# Tuning a minibinder against a GIY-YIG nuclease family protein

The target is a GIY-YIG nuclease family protein from Alphaproteobacteria, possibly a single domain of it.

Target sequence: MDRQERKAAVAAYKERKPAWGVYAIICAATGEAWVGSSLRVDTQKNRIWFELGLGKSPHAALQAAWNQHGGSVFRFEELERLREDFPELERDDELKKRQALWQSRLQASAV

Starting 74-residue minibinder: SPETAAIIDKLIEIIKALAAIIKEVEKLIEEVEGKDPKALHKLEDLRQNLKARRNFLKDNILPEVIKIELEEEQ

Folding the sequences together gives this model.
Amino acid sequence: MDRQERKAAVAAYKERKPAWGVYAIICAATGEAWVGSSLRVDTQKNRIWFELGLGKSPHAALQAAWNQHGGSVFRFEELERLREDFPELERDDELKKRQALWQSRLQASAV
Amino acid sequence: SPETAAIIDKLIEIIKALAAIIKEVEKLIEEVEGKDPKALHKLEDLRQNLKARRNFLKDNILPEVIKIELEEEQ
Repeated sequence: MDRQERKAAVAAYKERKPAWGVYAIICAATGEAWVGSSLRVDTQKNRIWFELGLGKSPHAALQAAWNQHGGSVFRFEELERLREDFPELERDDELKKRQALWQSRLQASAV
Repeated sequence: SPETAAIIDKLIEIIKALAAIIKEVEKLIEEVEGKDPKALHKLEDLRQNLKARRNFLKDNILPEVIKIELEEEQ
């Protein structure tokens, strides 16, 4: 019965741990990289790969590289996570700071 | 809200239907493995695409609708 499945899905949602982090998308064919941040870095790849597969990425350069080289040469890498008890009031600024540092280290575009 | 709960129920049904279709595609892959490399490649692509869609609904869309339902209870 769908009600029990809905209750289980809601319970699983409530038990989720934070996954605040920074990630890279890397084209192995060119070495080009894009760096972003996410409040759900554990599932961010699913959204990005879905959008790229449909040709609907909001990031034109990334979409163009995907179309040119094929999705099979792209990889998604989690670069780091904030600790689970990081203060939420400071979270967004810290993610921006860490994203910028990783962009510099990898010579990457922002996403 | 009753509307949001119905959307959650429908999403769960869609996710389950995709899982069943994926299982049928996996059976077809087993039937052609070692026999027809072109058909195998196309079936493996289909499986990957179906899994991507199922995972997106399960991991990205469903949690957002659940979040909306929980916020409505305030």

The target's site is mostly helical. Binder helix 1 meets its charged E5 and R6, while helix 2 spans two largely hydrophobic patches, one at A9, V10 and Y13 and another around F50.

All structures and binding outcomes here are computed, not measured. Each round swaps binder residues in the baseline, the best design so far, and only improvements carry forward.

## Round 1: E13M, F56I, N60D, I66F

Problem: Binder E13 lies near target D2, F56 rests on target R47 and F50, N60 grazes target T43, N46 and R47, and I66 covers target A9, V10 and Y13. What if all four change?

Solution: Predicted binding is far weaker. No reliable pose emerges, so contacts cannot explain the loss.

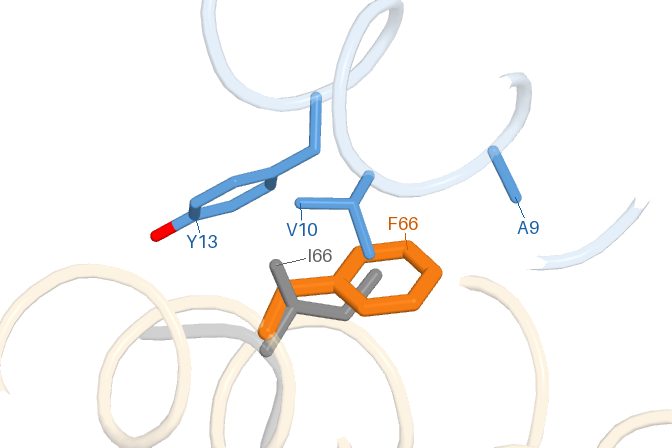
I66F, old side chain gray and new orange, with target A9, V10 and Y13 in blue. Throughout, dashed lines are the polar contacts of just the one model drawn; the description keeps to bonds found in a majority of the models.

## Round 2: A52I

Problem: Binder A52 has no lasting target contact. What does isoleucine do here?

Solution: Computed binding goes up, and A52I joins the baseline. I52 reaches target W49 and F50, probably burying aromatic surface that alanine leaves exposed. Binder N60 also gains a hydrogen bond to target N46.

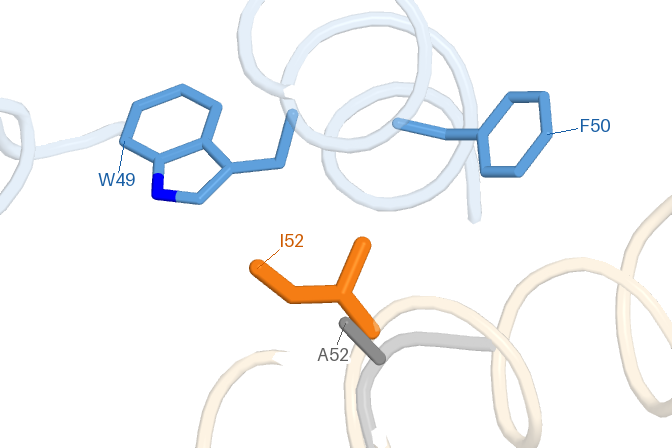
A52I with target W49 and F50.

## Round 3: N55D

Problem: Binder N55 only brushes target N46. Does a negative charge matter?

Solution: Predicted binding is essentially unchanged. D55 stays just as peripheral, although binder N60 loses its bond to target N46.

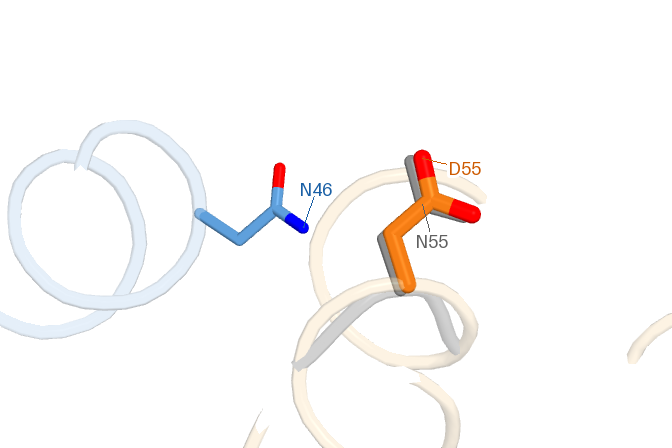
N55D with target N46.

## Round 4: I8E, D9H, K16H, I66Y

Problem: Binder I8 touches target R6, D9 and K16 form salt bridges with target R6 and E5, and I66 covers the target's V10 patch. How do these swaps fare?

Solution: Computed binding drops sharply. E8 pairs with target R6 and Y66 keeps the patch, but both original salt bridges vanish. Their loss or tyrosine's bulk may contribute.

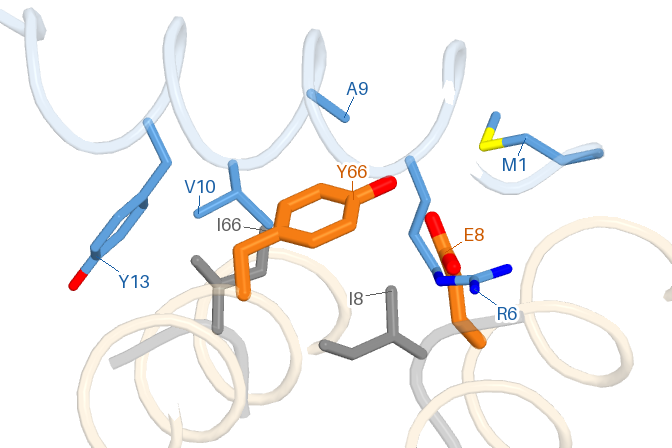
I66Y and I8E with target M1, R6, A9, V10 and Y13.

## Round 5: I12T, E13D, F56W, I66V

Problem: Binder I12 contacts target E5 and R6, E13 neighbours target D2, and F56 and I66 occupy the target's F50 and V10 patches. What follows from replacing them?

Solution: Predicted binding is greatly reduced. T12 loses target R6 and W56 loses target R47. V66 keeps its partners, but binder L70 leaves target V10. Poorer packing overall is a plausible cause.

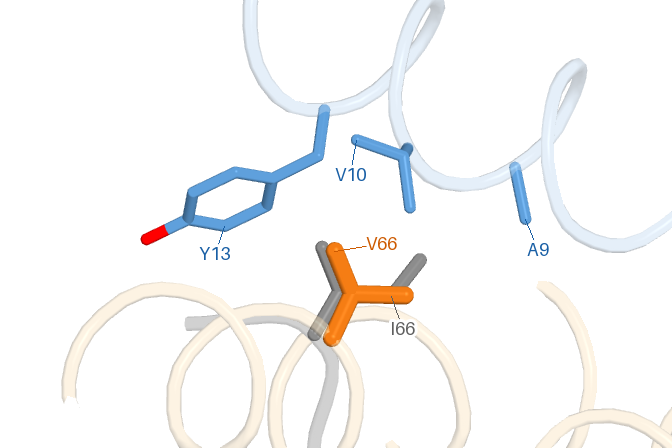
I66V with target A9, V10 and Y13.

## Round 6: I66W

Problem: Binder I66 sits against target A9, V10 and Y13. How does tryptophan compare?

Solution: Computed binding falls steeply. W66 trades target Y13 for M1, and helix 1 loses packing against target E5 and R6. Despite new polar contacts elsewhere, the large ring seems to disturb the fit.

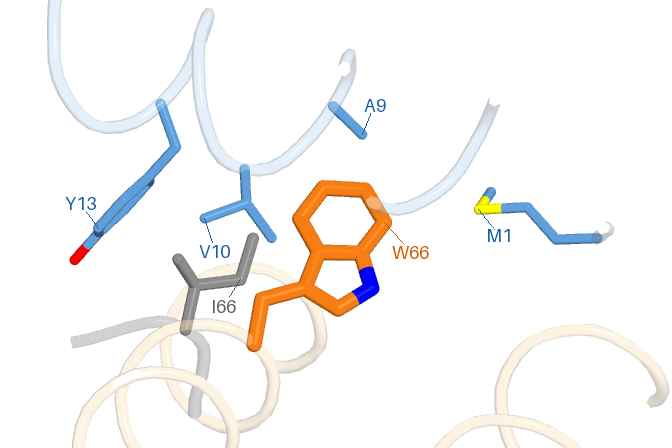
I66W with target M1, A9, V10 and Y13.

## Round 7: I8V

Problem: Binder I8 leans on target R6. What does trimming one carbon do?

Solution: Predicted binding is weaker. V8 still touches target R6, but binder A5 no longer does, suggesting a looser fit around the arginine.

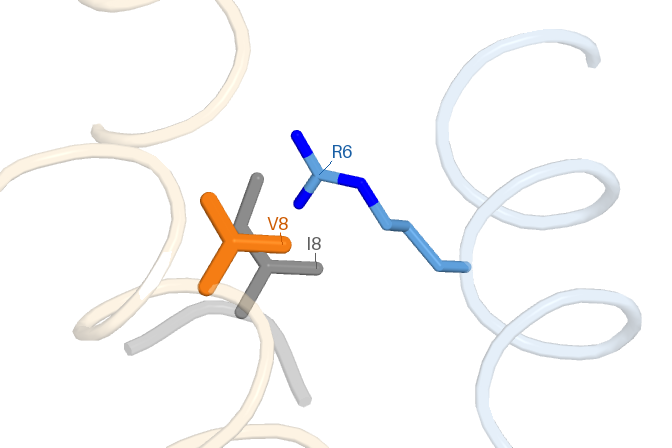
I8V with target R6.

## Round 8: K67I

Problem: Binder K67 lies against target Y13. Does isoleucine suit that ring?

Solution: Computed binding goes down a long way. I67 retains the contact, while binder L70 loses target V10 and binder E64 pairs with target R47. Helix 2 may shift, though the contacts hardly explain so large a loss.

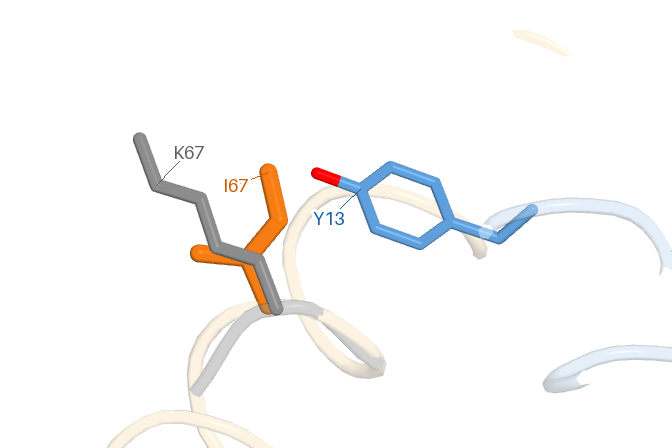
K67I with target Y13.

## Round 9: I15T, A19S, E44K, E69Y

Problem: None of these four binder residues steadily touches the target. Does changing them register?

Solution: Predicted binding is improved, and all four swaps enter the baseline. Only Y69 makes contact, settling on target V10. It plausibly extends the hydrophobic interface, but this round cannot separate the swaps.

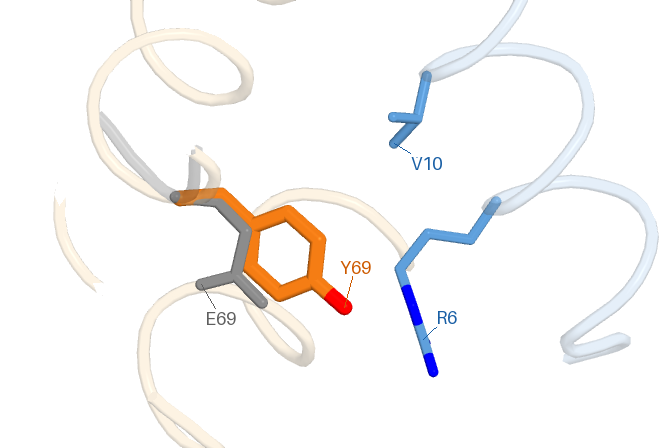
E69Y with target R6 and V10.

## Round 10: A5G, E13Q, F56Y, D59E

Problem: Binder A5 touches target R6, E13 now has no steady partner, F56 meets target R47 and F50, and D59 meets target T43 and N46. What do close chemical relatives do?

Solution: Computed binding holds about level, so the baseline stays. Y56 and E59 keep the old partners. Binder Q13 and Y69 gain hydrogen bonds to target D2 and R6, perhaps offsetting reduced packing on that arginine.

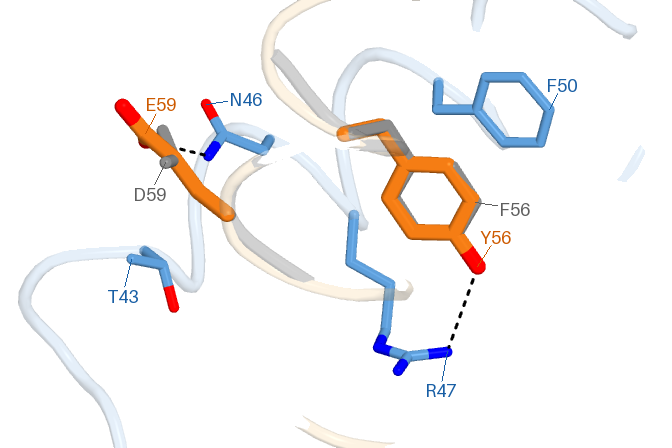
F56Y and D59E with target T43, N46, R47 and F50.

## Round 11: Y69V

Problem: Binder Y69 rests on target V10. What happens with a smaller hydrophobic residue?

Solution: Predicted binding is reduced. V69 makes no steady contact, and binder L70 also loses target V10. This supports a role for tyrosine's reach in round 9.

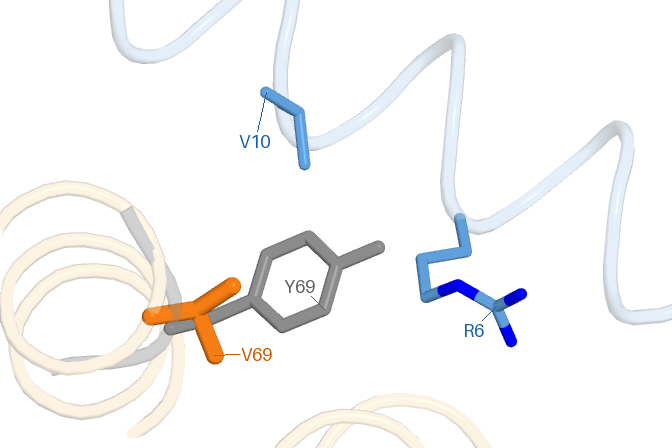
Y69V with target R6 and V10.

## Round 12: L70F

Problem: Binder L70 nestles among target V10, Y13 and K14. How does an aromatic ring fare?

Solution: Computed binding goes down. F70 has the same partners, so the contacts offer no explanation; leucine's shape may simply fit better.

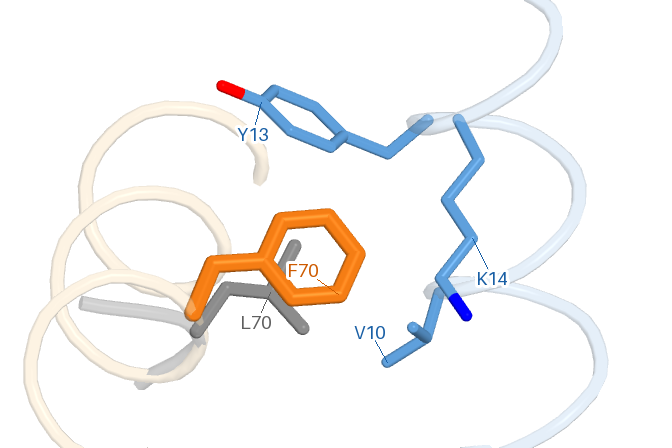
L70F with target V10, Y13 and K14.

## Round 13: K16L

Problem: Binder K16 forms a salt bridge with target E5. What if its charge goes?

Solution: Predicted binding barely moves, and K16 stays in the baseline. L16 loses the contact, while binder D9 and E13 engage target R3. The original bridge may be dispensable, or these contacts may compensate.

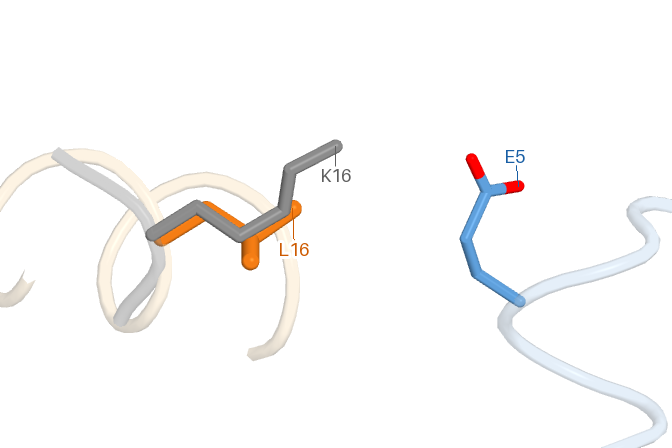
K16L with target E5.

## Round 14: I52A

Problem: Binder I52 covers target W49 and F50. What does restoring alanine do now?

Solution: The result is weaker predicted binding. A52 touches target W49 but misses F50, which suggests, like round 2, that covering both rings matters.

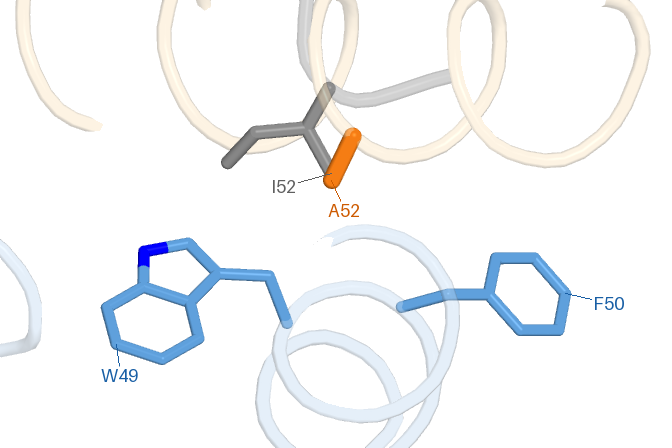
I52A with target W49 and F50.

## Round 15: N60Q

Problem: Binder N60 hydrogen bonds to target N46 and the backbone of T43. How does a longer amide compare?

Solution: Computed binding declines. Q60 keeps the backbone bond but exchanges target N46 for R47. Asparagine's shorter reach probably suits this polar spot better.

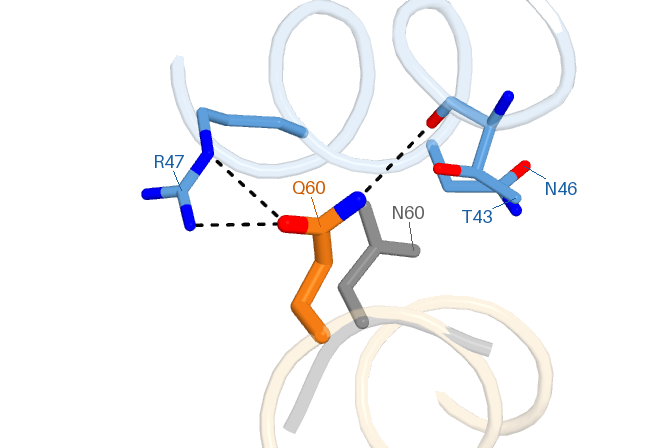
N60Q with target T43, N46 and R47.

## Round 16: I8F, I12A, P63H, L70I

Problem: Binder I8, I12 and P63 touch target R6, E5 and Y13 respectively, and L70 meets target V10, Y13 and K14. What does reshaping them do?

Solution: Predicted binding is much weaker. F8 spreads onto target M1, A9 and V10, H63 bonds to target R16, and I70 keeps its partners. However, A12 leaves target E5, and binder A5 and D9 lose packing on target R6, so helix 1 may be displaced.

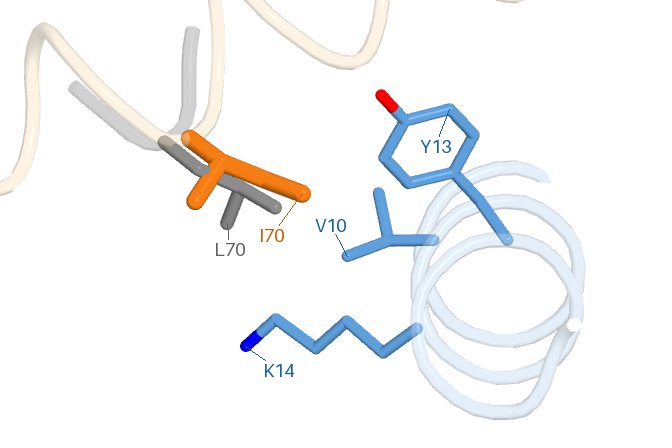
L70I with target V10, Y13 and K14.

## Round 17: A5K, R53K, F56T, K67D

Problem: Binder A5 contacts target R6, R53 and F56 share target F50, and K67 meets target Y13. How does this combination fare?

Solution: Computed binding plunges. K53 and T56 largely uncover target F50, and K5 puts positive charge beside target R6. Either could outweigh the new hydrogen bond from D67 to target Y13.

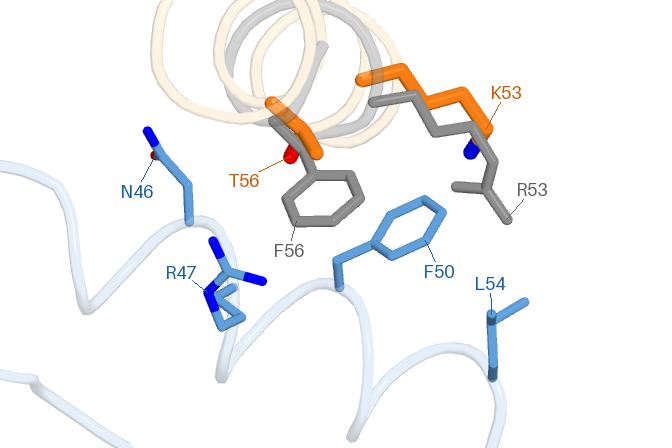
F56T and R53K with target N46, R47, F50 and L54.

## The final design: I15T, A19S, E44K, A52I, E69Y

The best design is the baseline from round 9, with far stronger predicted binding than the start and a confidently modelled interface.

Final sequence: SPETAAIIDKLIEITKALSAIIKEVEKLIEEVEGKDPKALHKLKDLRQNLKIRRNFLKDNILPEVIKIYLEEEQ

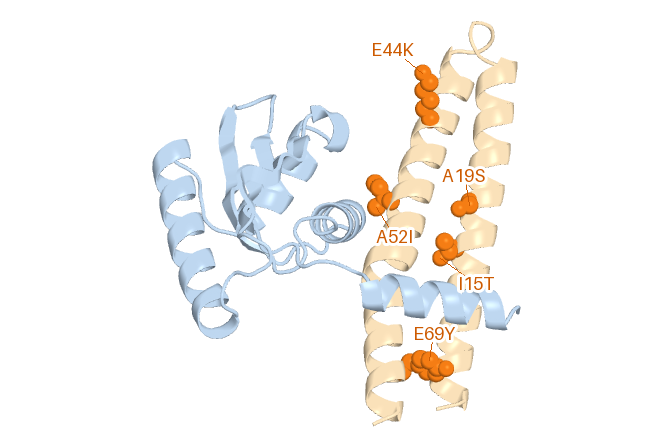
The final complex, target pale blue and binder pale orange, with side chains that differ from the start as orange spheres.

## What this target wants

The predictions favor well-fitted hydrophobic cover on both patches. Binder I52, R53 and an aromatic residue at 56 cover the target's W49 and F50 patch. Binder P63, I66, K67, Y69 and L70 cover the patch around target V10 and Y13, with aliphatic side chains preferred at 66 and 70, lysine over isoleucine at 67, and tyrosine over valine at 69.

Between the patches, the favored design places binder D59 and the short amide N60 against target T43 and N46. On helix 1, small A5, hydrophobic I8 and acidic D9 surround target R6.

The predictions argue against shrinking binder positions 8, 52 or 69, lengthening 60, or putting bulky rings at 66 or 70. New contacts alone do not ensure stronger computed binding, especially when existing packing is lost.